# Fitting an antibody to a charged face of an XRE regulator

How does an antibody grip a surface that is comfortable in water? This site on a DNA-binding XRE family transcriptional regulator from Bacillota is mostly charged and polar, so a binder must compensate for the water it displaces with hydrogen bonds, salt bridges and close packing.

The target sequence: MVRNLKPQEVFAQRLKELREENQLTQEQLADQISTSKQVISRYEKNQREPGINIVAKIADFFQVSIDYLAGKINHK

The starting antibody Fv: VH: QVQLVQSGAEVKKPGASVKVSCKASGYTFTSYAINWVRQAPGQGLEWMGDIGPKIGGTQYDKKFQGRVTMTRDTSISTAYMELSRLRSDDTAVYYCARQGKTIFGDDGMDVWGQGTTVTVSS VL: DIQMTQSPSFLSASVGDRVTITCRASQGIRNNLAWYQQKPEKAPKRLIYAASKLDSGVPSRFSGSGSGTEFTLTISSLQPEDFATYYCQQYYDDPYTFGQGTKLEIK

Numbering is sequential along each chain, with antibody residues marked heavy or light. All structures and outcomes here come from computational prediction, not from an assay. Each mutant makes one substitution in the template, the best design so far.

## Light-chain loops and the edge of CDR-H2

What happens with light R30Y, which replaces an arginine lying against target D31 and S34? The mutant ranks far lower. It has no reliable predicted pose, but a rigid ring may fit poorly where a flexible chain lay.

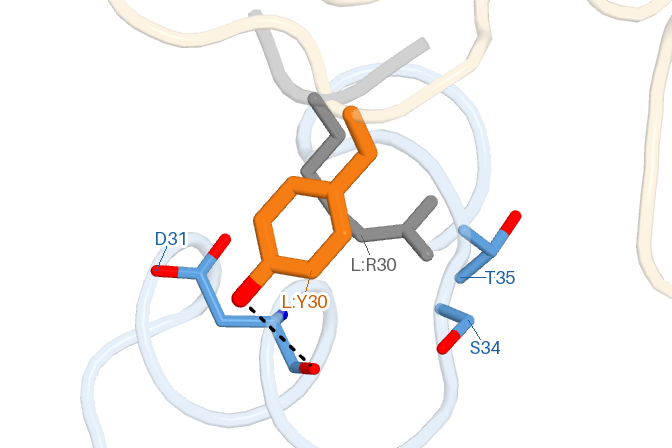
Light R30Y beside target D31, S34 and T35, with the old side chain gray, the new one orange and target residues blue. Only one of the repeated predictions is pictured each time, with dashes for its possible hydrogen bonds; only those that persist from model to model count as bonds in the text.

Light Y92 rests on target E27, S36 and K37, hydrogen-bonds to D31, and pairs its backbone with that of K37 and Q38. How does light Y92I fare? It is predicted to be very damaging. The binding geometry becomes uncertain, plausibly because isoleucine lacks both the broad ring and the hydroxyl.

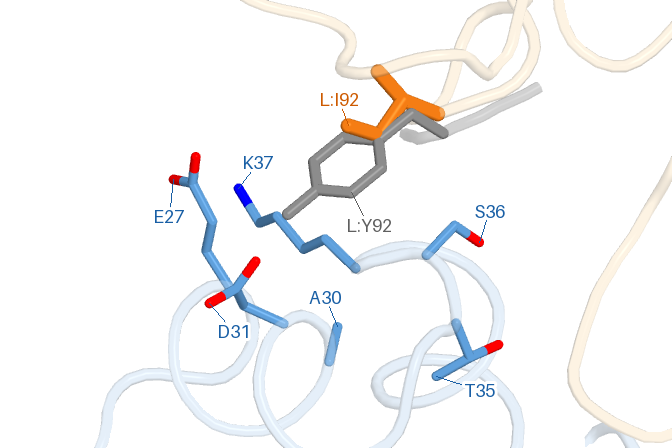
Light Y92I with nearby target residues, including E27, D31, S36 and K37.

Heavy Q59 only grazes target R42, K45 and Q47, so what does the larger side chain of heavy Q59Y do? It comes out behind in the prediction. No trustworthy pose shows why, though tyrosine may crowd these long polar neighbors.

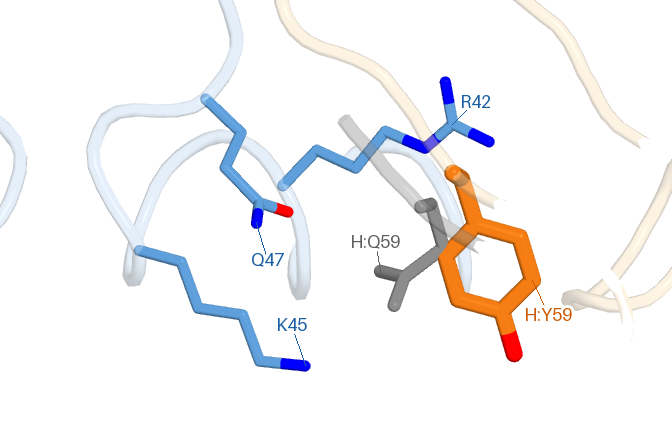
Heavy Q59Y near target R42, K45 and Q47.

Back at the arginine against target D31 and S34, what about light R30N? It ranks about level, and the template keeps arginine. The asparagine hydrogen-bonds to D31, suggesting that a compact polar group can serve where bulky tyrosine cannot, even without a positive charge.

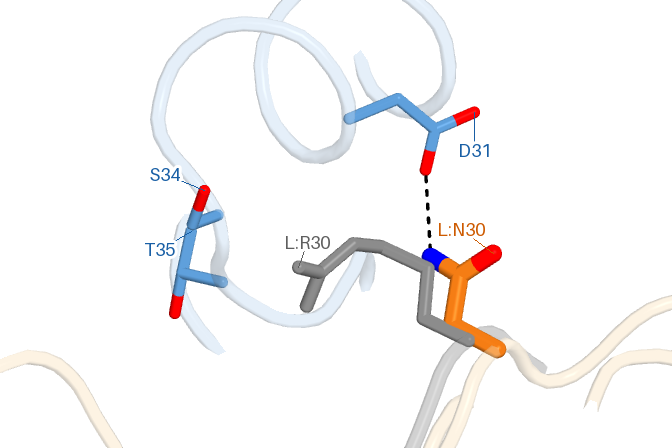
Light R30N beside target D31, S34 and T35.

Can light Y92L stand in for the tyrosine spanning target E27, D31 and S36 through Q38? This substitution is predicted to diminish binding sharply, leaving no dependable pose. Leucine branches farther from the backbone than isoleucine, so the shared problem is probably the loss of tyrosine itself.

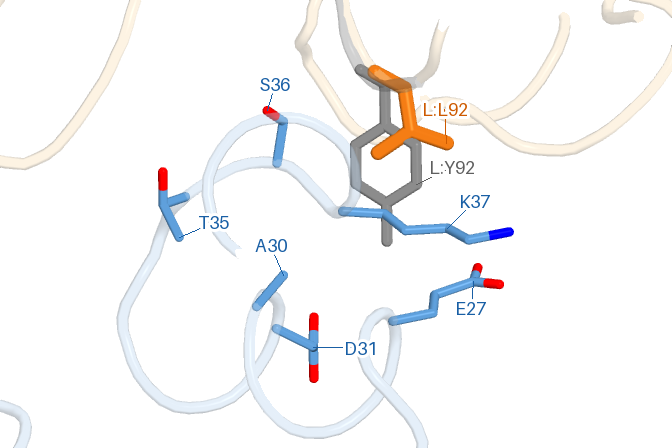
Light Y92L among target residues including E27, D31, S36 and K37.

What does heavy G57T do to a glycine that just brushes target Q47? The mutant falls far behind in the prediction, and its placement is unresolved. The loop may need glycine's small size or its unusual backbone angles.

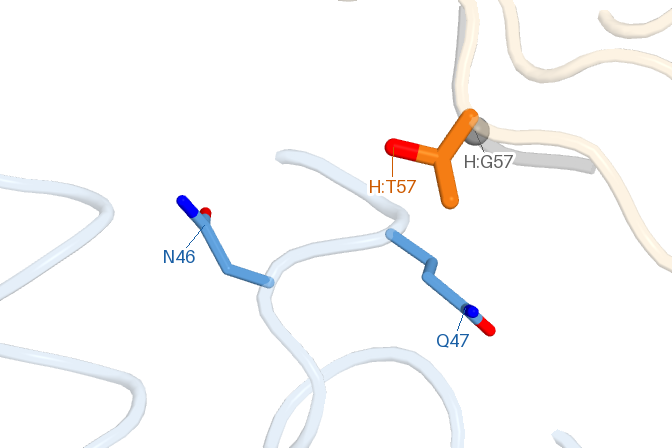
Heavy G57T near target N46 and Q47.

## Around the target's T35 to R48 stretch

Light N32 sits against target S36. What follows from light N32F? It is predicted to boost binding greatly and becomes the template. The phenylalanine covers both T35 and S36, although light R30 loses its packing on target S34 and light Y91 its backbone hydrogen bond to target Q38. Even polar residues offer carbon surfaces, and covering these with a ring likely outweighs the losses.

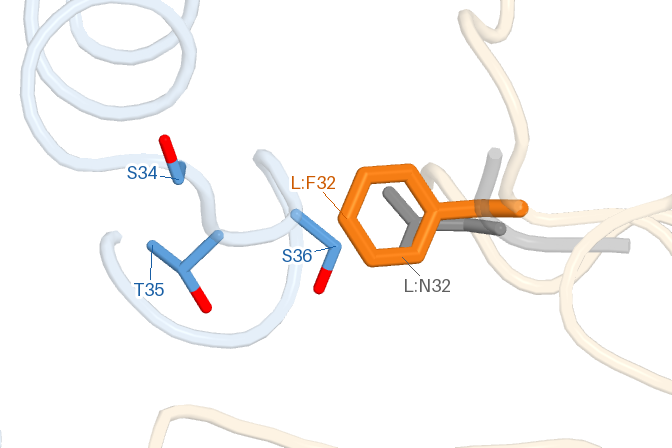
Light N32F beside target S34, T35 and S36.

With light F32 carried forward, how does light D94P fare, replacing the aspartate salt-bridged to target R42? It ranks far lower. No credible pose emerges, and since proline both removes the charge and constrains the backbone, either change could be responsible.

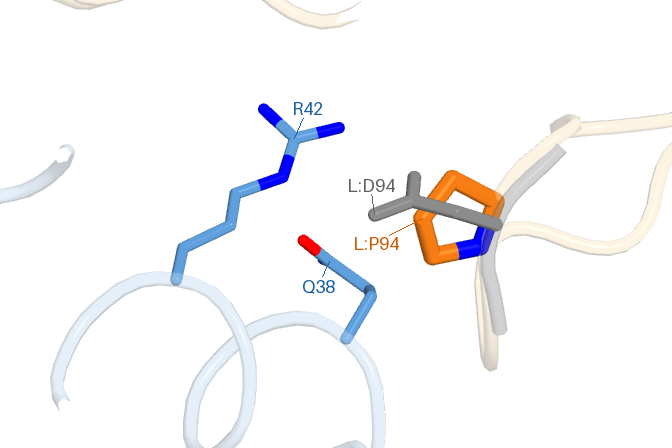
Light D94P laid onto the template's pose, near target Q38 and R42.

What if the glycine skimming target Q47 becomes proline, in heavy G57P? This is predicted to be highly damaging. Proline settles against Q47, but heavy I55 loses its contact with target R48. Together with the threonine result, this suggests that the loop's shape depends on glycine.

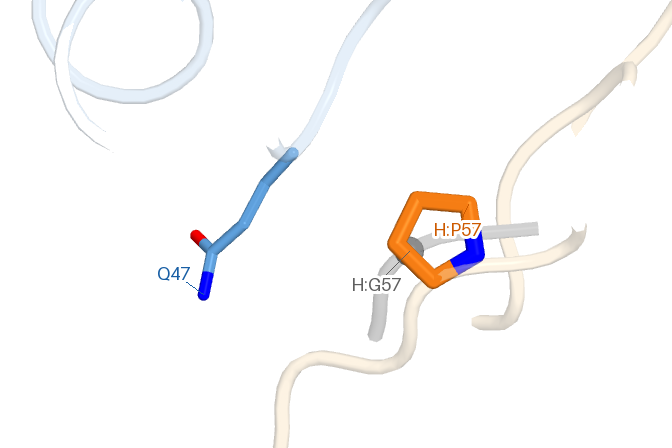
Heavy G57P next to target Q47.

Light D93 lies along target K37 and forms a salt bridge with it. Where does light D93S rank? Lower than the template. Serine makes only glancing contact with K37 and Q38, and probably lacks the charge and reach to hold the lysine.

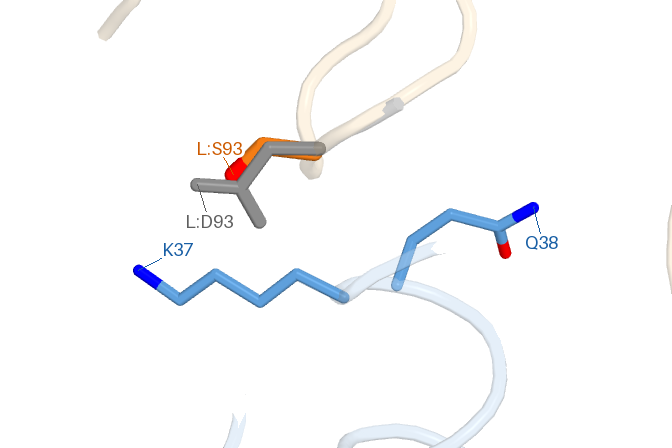
Light D93S near target K37 and Q38.

How about heavy P53A, which replaces a proline nestled against target R48? It is predicted to diminish binding. Alanine scarcely reaches R48, while heavy I55 gains contacts with target N46 and E49. These apparently do not make up for the proline's packing or rigidity.

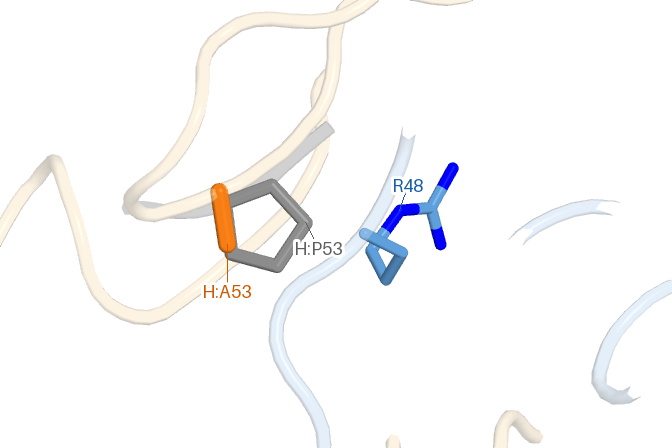
Heavy P53A beside target R48.

## The CDR3 loops and the CDR-H2 backbone

Heavy G105 has only faint contact with target T35 and V39. What does adding a side chain through heavy G105Q do? The mutant comes out behind in the prediction. Glutamine merely skims S34 and T35, so the contacts explain little; reduced backbone freedom is one possibility.

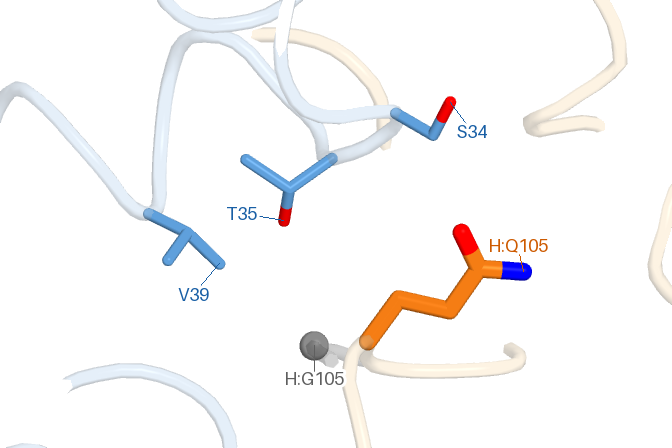
Heavy G105Q near target S34, T35 and V39.

Does light Y92L behave differently now that light F32 is present, with the tyrosine still engaging target E27, D31 and S36 through Q38? It again ranks far lower, without a reliable pose. The added phenylalanine does not seem to make this tyrosine dispensable.

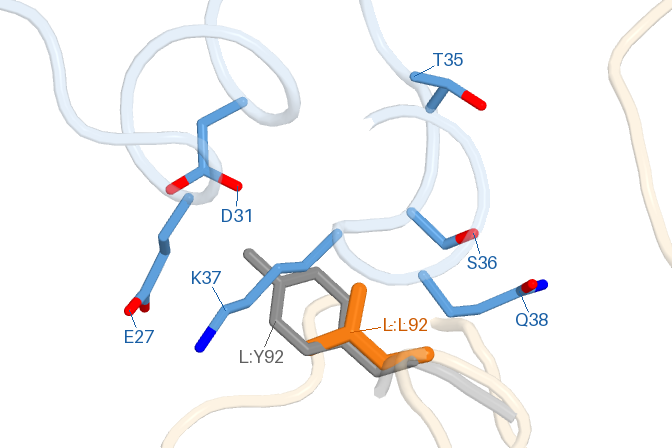
Light Y92L laid onto the template's pose, with target residues including E27, D31, K37 and Q38.

Heavy D106 hydrogen-bonds to target Q38 and forms a salt bridge with R48. What is the effect of heavy D106Q? It is predicted to be severely damaging, and the complex cannot be placed with confidence. Glutamine can still form hydrogen bonds, which points to the lost charge or the extra length.

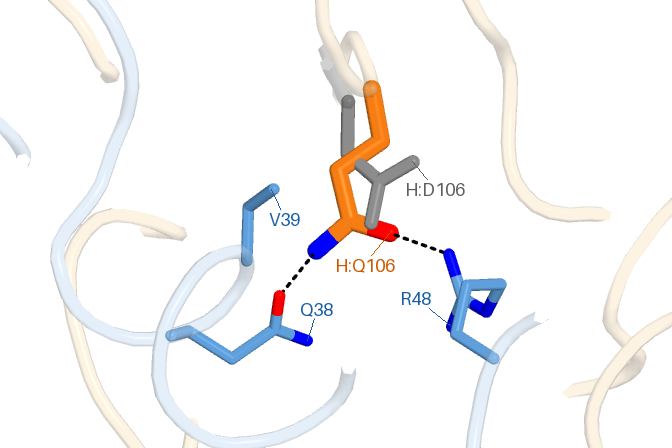
Heavy D106Q near target Q38, V39 and R48.

What comes of heavy I103P, at an isoleucine leaning on target N53? It comes out ahead in the prediction and joins the template. Proline leans on the same residue, so the contacts do not explain the gain. Its ring may steady CDR-H3 in a suitable shape.

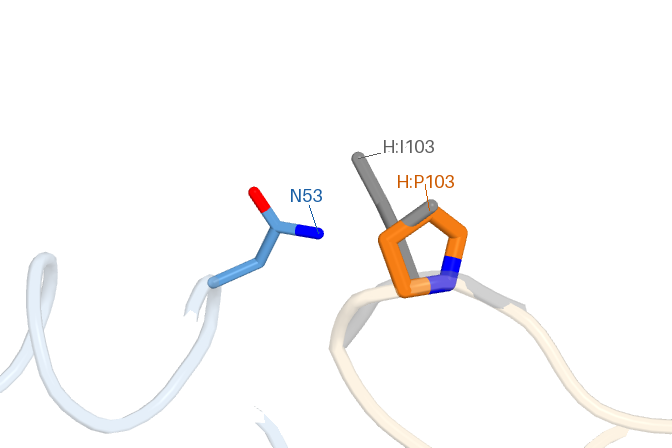
Heavy I103P beside target N53.

Heavy T58 hydrogen-bonds to target Q47 through its backbone. Does heavy T58Q change anything? It is predicted to be tolerated, ranking about the same, and the template keeps threonine. The bond persists, presumably because it does not involve the side chain.

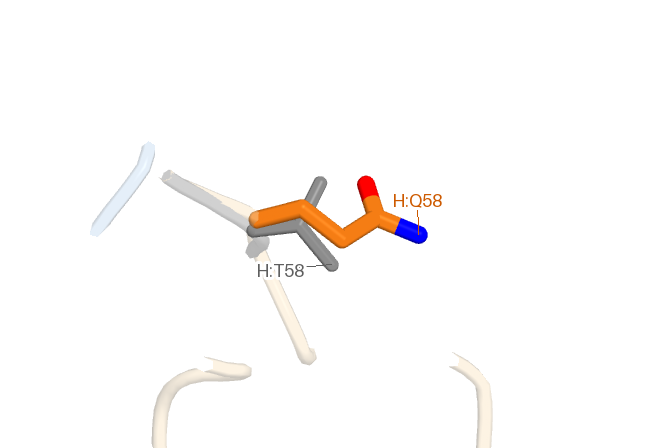
Heavy T58Q, with no target residue close enough to be drawn.

## The whole interface

The best design combines light N32F with heavy I103P. It ranks far higher than the start, and its interface is predicted with confidence.

Its sequence: VH: QVQLVQSGAEVKKPGASVKVSCKASGYTFTSYAINWVRQAPGQGLEWMGDIGPKIGGTQYDKKFQGRVTMTRDTSISTAYMELSRLRSDDTAVYYCARQGKTPFGDDGMDVWGQGTTVTVSS VL: DIQMTQSPSFLSASVGDRVTITCRASQGIRNFLAWYQQKPEKAPKRLIYAASKLDSGVPSRFSGSGSGTEFTLTISSLQPEDFATYYCQQYYDDPYTFGQGTKLEIK

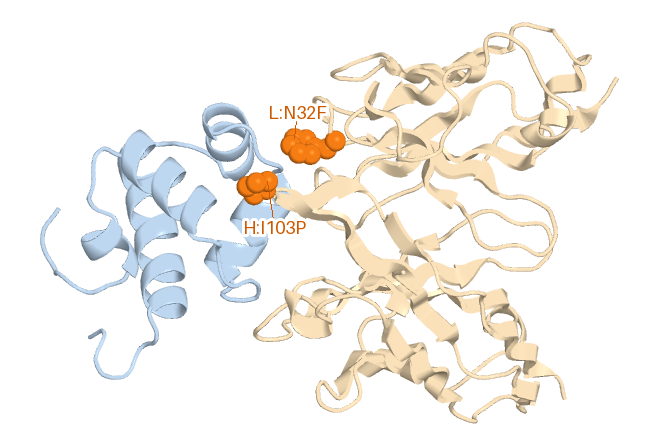
The final complex, with the target pale blue, the binder pale orange and side chains that differ from the start as orange spheres.

The predictions favor acidic side chains facing the target's basic ones: light D93 at K37, light D94 at R42 and heavy D106 at R48. Heavy D50 also pairs with R42 in the model, though no mutant tests it.

They also favor well-placed aromatics: phenylalanine at light 32 over target T35 and S36, and tyrosine at light 92, combining broad packing with a hydrogen bond to target D31. Heavy F104, against target N53, I54 and K57, and light Y96, at target Q38, add further modelled but untested contacts.

In the heavy loops, the predictions prefer proline at 53 and 103 and glycine at 57 and 105. There is some latitude at light 30, which accepts arginine or asparagine, and at heavy 58, which accepts threonine or glutamine.

They argue against neutralizing the tested aspartates, putting leucine or isoleucine at light 92, placing tyrosine at light 30 or heavy 59, and treating a loop glycine as empty space to fill.